# Reshaping a nanobody against an anti-sigma-factor antagonist

We start with a nanobody that lays all three CDR loops, plus a little framework, against a mostly helical face of an anti-sigma-factor antagonist from Desulfovibrionales. Our structures are computed, and every binding effect is a prediction drawn from them, not a measurement.

Here is the target: MSAIVREGNSVTITPGQDLVSSMVPQFKQELASLLAESPTELRLDLAGTGMMDSIGIGVIIATHNSMKKKGGKLIIANASENILKLFKSMRLDQHLNLDS

And our starting binder: QVQLVESGGGMVQPGGSLRLSCAASGFTFSSYLMSWVRRAPGKGPEWVSYISHDGSATLYADSVKGRFTISRDNAKNTLYLQMNSLKPEDTALYYCARLDFRGGLKTYWGQGTQVTVSS

Predicted starting complex, target first:
Amino acid sequence: MSAIVREGNSVTITPGQDLVSSMVPQFKQELASLLAESPTELRLDLAGTGMMDSIGIGVIIATHNSMKKKGGKLIIANASENILKLFKSMRLDQHLNLDS
Amino acid sequence: QVQLVESGGGMVQPGGSLRLSCAASGFTFSSYLMSWVRRAPGKGPEWVSYISHDGSATLYADSVKGRFTISRDNAKNTLYLQMNSLKPEDTALYYCARLDFRGGLKTYWGQGTQVTVSS
């Protein structure tokens, strides 16, 4: 279960674990509920997330696209050094909104 | 053991279309995020598009949005790139890439298929 904090039209979700295939079904349900609220900003807080697999990255890309379609944005916060290196290696840093 | 074989390249005039294919073998294709990457003459690799393992999410470089469509057929272990409204700047060697995240990012490439757009 992810931690969720709402502040105005901004929502922060913190999975608190690695973004891998075993957790994705529940995580997608949590994201779908938040996306239905049409927030102007969805913050994915990666504190406690040490790694991701292909399925986890796919969820991030899907969420980025859904927020963009709704006129909002997905912000990635608190990514570890290893996660930032991963995004940069994939050139995803050029497309995702990374908050240091 | 991992094999990625690109095909479908060729010479076309500006405004033309091509469909690239990538036959994958030696791994469970449906478990991996896949990408197309291109390398124009004298330039380094340029990311073109990504597609999630089940095809539900895609991402495109701005230079190809609206003109290129990435897709996959997991039953046939094949990745596709539909390229429409081709421009001379799309001329490049196009590679299919498998992205593997265990132990950090590793990228597996095919040998590429040449696309040439010129009048």

Numbering runs sequentially along each chain, without an antibody scheme. The binder's F101 and L105 cover a greasy patch around target L86 and M90. Its L33 and L99 backbones hydrogen-bond to target S54, while CDR2 reaches across target I55, I61, N65 and H95.

## Step 1

Predicted binding verdict for L59→F/L105→Y in the binder: worsened. The leucines rest against target H95 and against L86 and S89, respectively. Aromatic rings may be too bulky there, but the variant has no reliable pose to check.

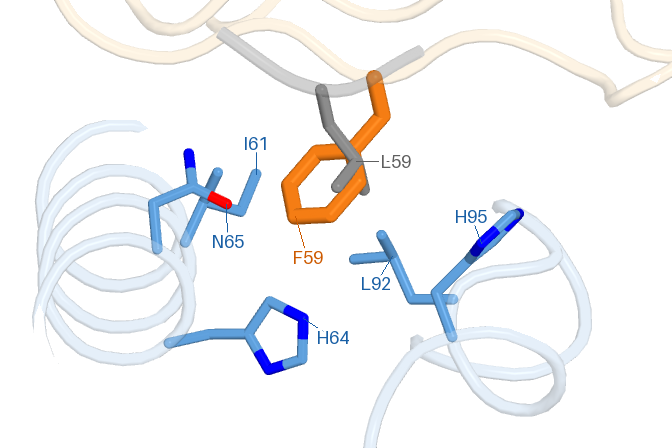
L59→F near target I61, L92 and H95, with the old side chain gray, the new one orange and target residues blue. In every panel, a dashed line is a polar contact in that particular model; only those that persist from model to model count as bonds in the text.

## Step 2

The binder with S52→H/L105→D is predicted to fall far below the best design so far, and its placement is uncertain. Serine only grazes target G58, where histidine might crowd. Aspartate would bring a charge beside the target's oily L86.

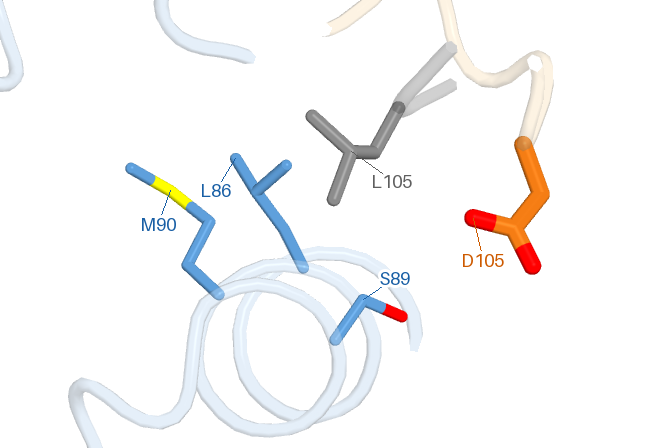
L105→D, overlaid on the earlier pose, near target L86, S89 and M90.

## Step 3

For L59→I/F101→L, the prediction is a binder likely looser than the best design so far. Binder L59 meets target H95, while F101 spans target D53, S54, I57, L86 and M90. Leucine may not cover that ring's footprint, though no trustworthy pose shows us.

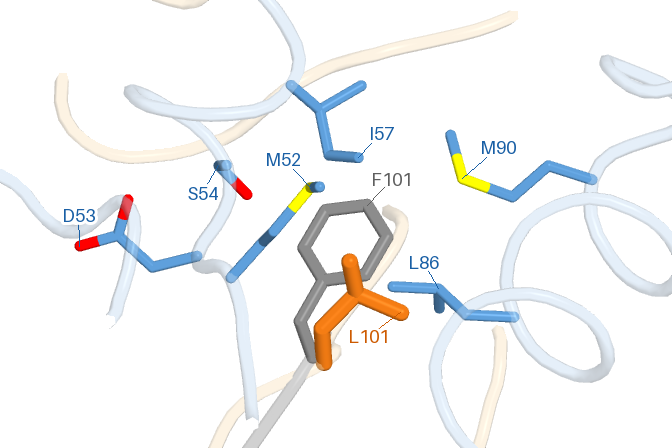
F101→L, overlaid on the earlier pose, near target I57, L86 and M90.

## Step 4

Computed verdict for S52→H/L59→T/F101→V: much worse, with no dependable pose. Threonine and valine offer less hydrophobic surface toward target H95 and M90, and histidine adds bulk near target G58. Any of these could hurt.

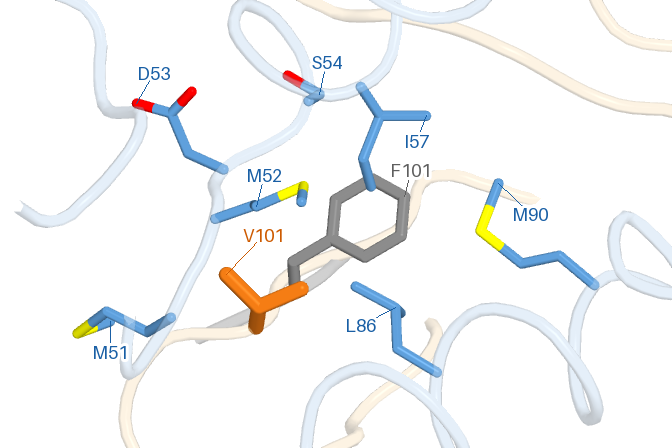
F101→V near target I57, L86 and M90.

## Step 5

The binder with S56→D/L59→I is predicted to outbind the best design so far, so we keep both swaps. Position 56 makes no lasting contact before or after. Isoleucine retains target H95 and adds I61 and L92, while the binder's Y60 gains a backbone hydrogen bond to H95.

Fuller hydrophobic packing is a plausible reason, although neither swap is isolated. It also shifts suspicion in step 3 toward F101→L.

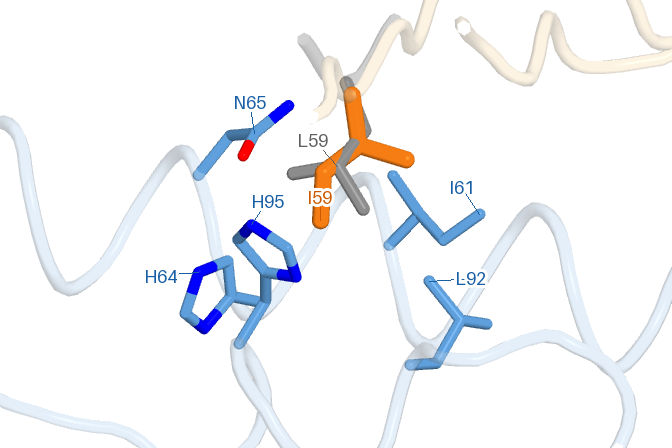
L59→I near target I61, L92 and H95.

## Step 6

For L33→Y/T58→S, we get a binder likely far looser in the models, without a clear pose. The original residues hydrogen-bond through their backbones to target S54 and N65, respectively. The replacements could too, so I suspect fit, perhaps tyrosine crowding target I57.

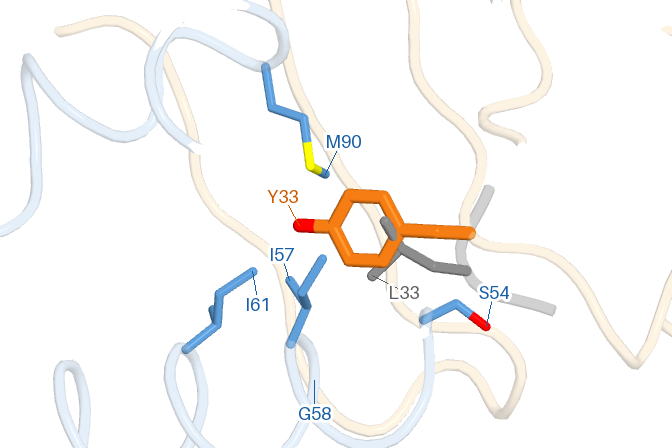
L33→Y near target S54, I57 and G58.

## Step 7

Predicted verdict for L33→Y/Y50→V: sharply worsened, and the docking is uncertain. Tyrosine again replaces the leucine against target I57. Meanwhile, binder Y50 lies against target M90 and L92 and hydrogen-bonds to M90's backbone, a bond valine's side chain cannot make.

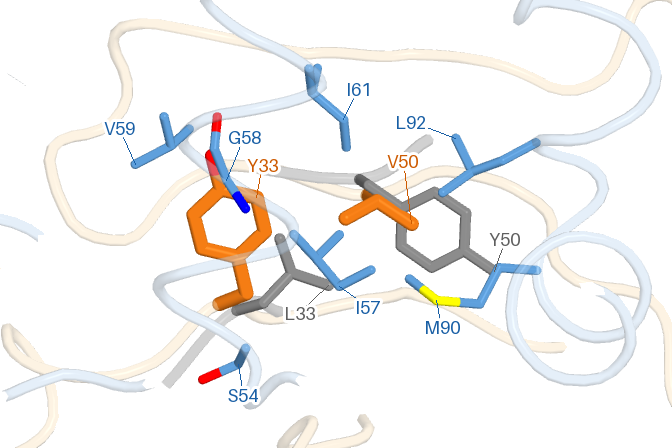
L33→Y/Y50→V near target S54, I57, M90 and L92.

## Step 8

The binder with H53→Y/T58→K/F101→R is expected to trail the best design so far by a wide margin. These swaps alter the partners of target I55, N65 and the M90 patch. No convincing pose emerges, but burying arginine's charge in that patch would probably be costly.

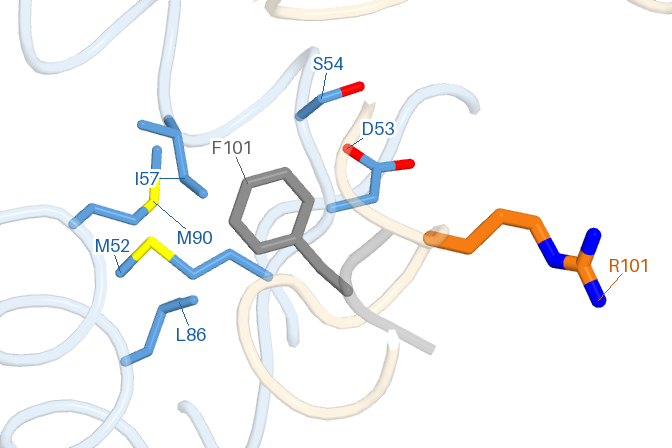
F101→R near target D53, I57, L86 and M90.

## Step 9

For H53→Y/F101→R/L105→G, the forecast is much looser binding, with placement unresolved. Binder T58 is intact this time, which casts suspicion on the repeated swaps. However, glycine also removes the side chain covering target L86 and S89.

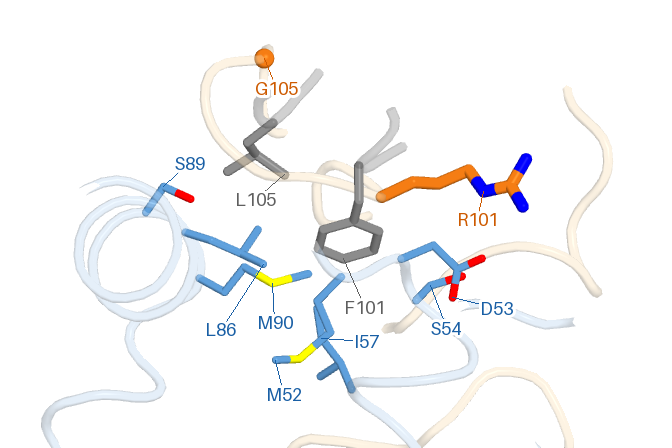
F101→R/L105→G near target I57, L86, S89 and M90.

## Step 10

Modelled verdict for H53→Y/T58→V/F101→M: far worse, with no reliable arrangement. Methionine is hydrophobic but lacks the flat face phenylalanine offers target I57 and M90. Shape may matter, though the swaps facing target I55 and N65 could equally be responsible.

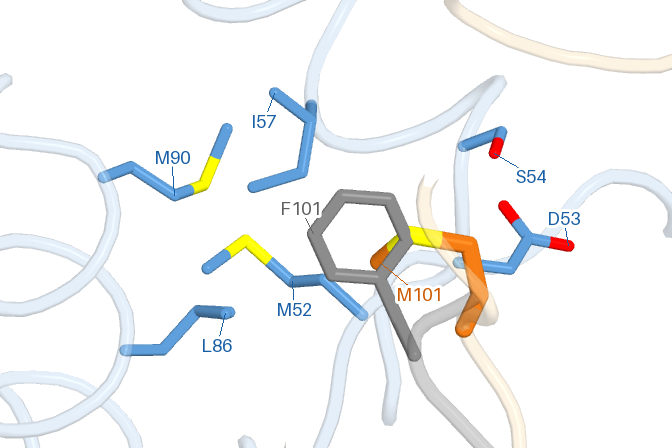
F101→M, overlaid on the earlier pose, near target I57, L86 and M90.

## Step 11

For S52→G/L105→I, the prediction is a binder likely looser than the best design so far. Isoleucine keeps leucine's contacts with target L86 and S89, while glycine loses serine's faint touch on target G58.

Elsewhere, binder A57 now meets that G58, and binder D54 gains a salt bridge to target K28, but binder Y60 loses its bond to target H95. Glycine may loosen CDR2; the mixed contacts don't settle it.

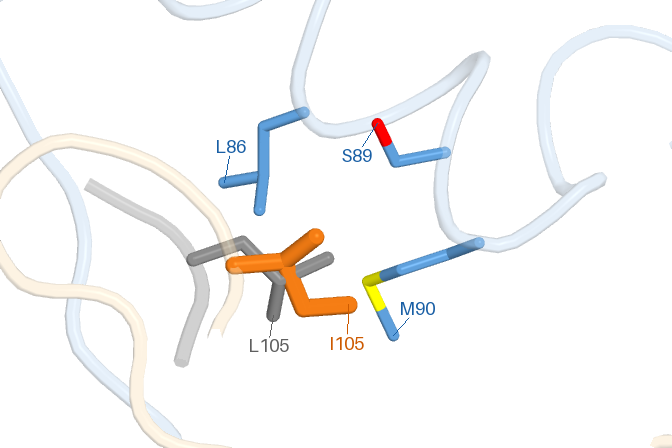
L105→I near target L86, S89 and M90.

## Step 12

The binder with Y50→M/S52→R/T58→M is predicted to underperform badly, and cannot be placed with confidence. Methionine at 50 gives up tyrosine's bond to the target's M90 backbone, and arginine may find little room by target G58. The swap at 58 could also disturb the bond to target N65.

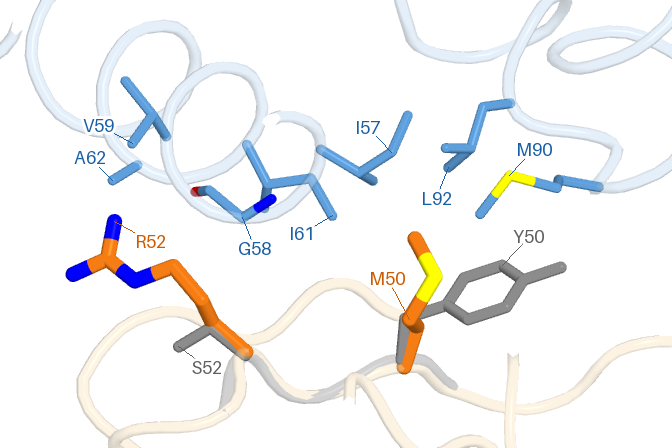
Y50→M/S52→R, overlaid on the earlier pose, near target G58, M90 and L92.

## Step 13

Predicted binding verdict for S31→A/R102→T: improved, and both swaps carry forward. Alanine brushes target S54 and I55 just as serine does. Threonine drops arginine's marginal contact with target M51, and binder Y60's bond to target H95 disappears. These contacts don't explain the gain.

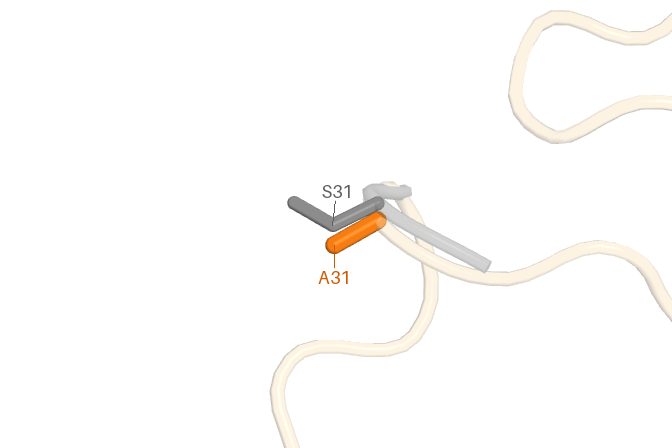
S31→A, with no target residue close enough to draw.

## Step 14

The binder with A57→D/I59→Y is computed to fall far short of the best design so far. Alanine nestles against target I61 and A62, and isoleucine against target I61, L92 and H95. Lacking a credible pose, we can only infer that charge or bulk suits this largely nonpolar surface poorly.

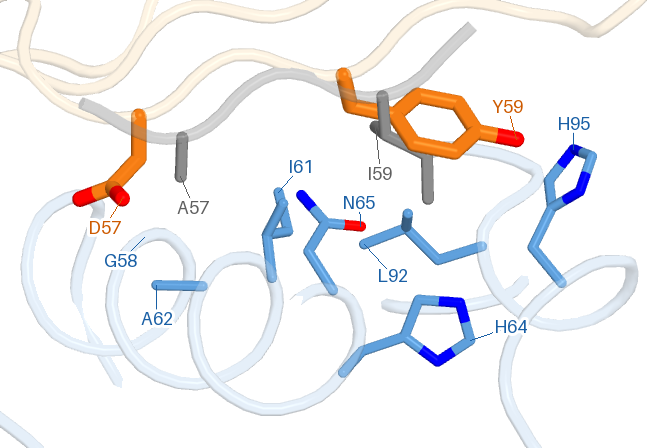
A57→D/I59→Y near target I61, A62, L92 and H95.

## Step 15

For I59→L/L105→A/T107→I, the prediction is a binder likely tighter than the best design so far, and we adopt all three. Leucine keeps target I61 and H95 but releases L92. Alanine keeps target L86 but releases S89. Position 107 has no stable contact either way.

Binder W47, however, now leans on target M90. Perhaps a smaller residue at 105 lets the interface settle, but no single swap can take the credit.

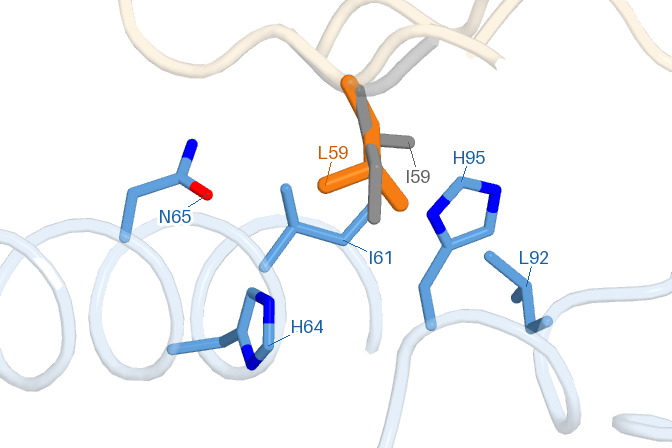
I59→L near target I61, L92 and H95.

## Step 16

Computed verdict for L33→I/H53→F/F101→E: greatly worsened, with no secure pose. Glutamate would put negative charge beside target D53 and the hydrophobic patch that phenylalanine covers. Altered branching against target I57, or the new ring against target I55, may contribute too.

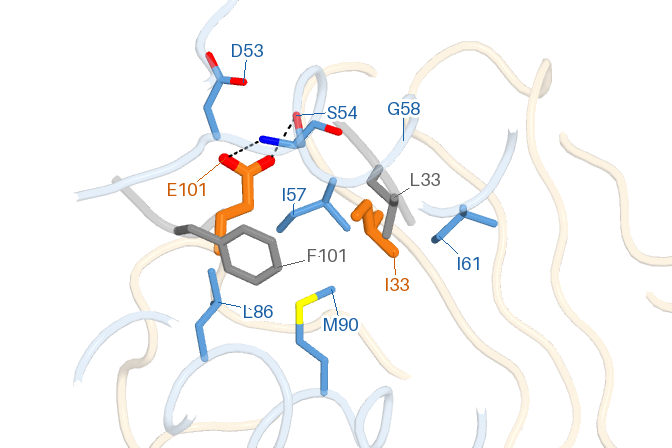
L33→I/F101→E near target D53, S54, I57 and M90.

## What this target wants

The overall best is the design from step 15, predicted to bind far better than our start. It carries S31→A/S56→D/R102→T/L105→A/T107→I, with position 59 back at leucine.

Here is its sequence: QVQLVESGGGMVQPGGSLRLSCAASGFTFSAYLMSWVRRAPGKGPEWVSYISHDGDATLYADSVKGRFTISRDNAKNTLYLQMNSLKPEDTALYYCARLDFTGGAKIYWGQGTQVTVSS

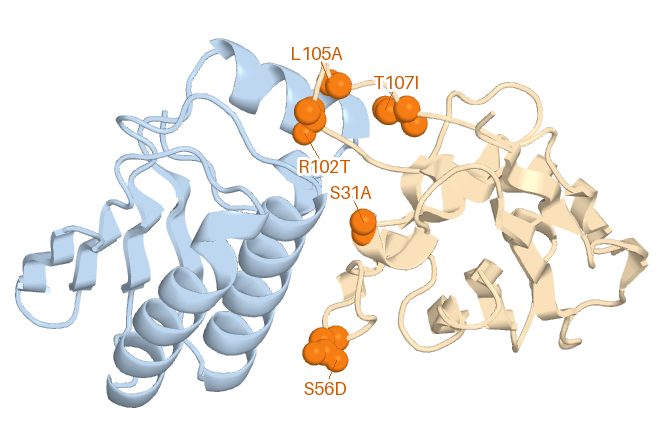
The whole final complex, with the target pale blue, the binder pale orange and side chains that differ from the start as orange spheres.

So what do the predictions favor? First, hydrophobic cover for target I57, L86 and M90, supplied by the binder's aromatic F101 with L33, W47 and L99. Second, preserved hydrogen bonds: binder Y50 to the target's M90 backbone, the binder's L33 and L99 backbones to target S54, and its T58 backbone to target N65.

Around that core, they favor a binder with small residues at 52, 57 and 105, specifically serine, alanine and alanine. They retain histidine at 53 against target I55, and accept leucine or isoleucine at 59 against target I61 and H95.

They argue against replacing F101, putting charge at 57 or 105, or adding rings at 33 or 59. Because the swaps always come in groups, each preference is an inference. Notice, though, that every predicted gain leaves the central anchors intact and adjusts the residues around them.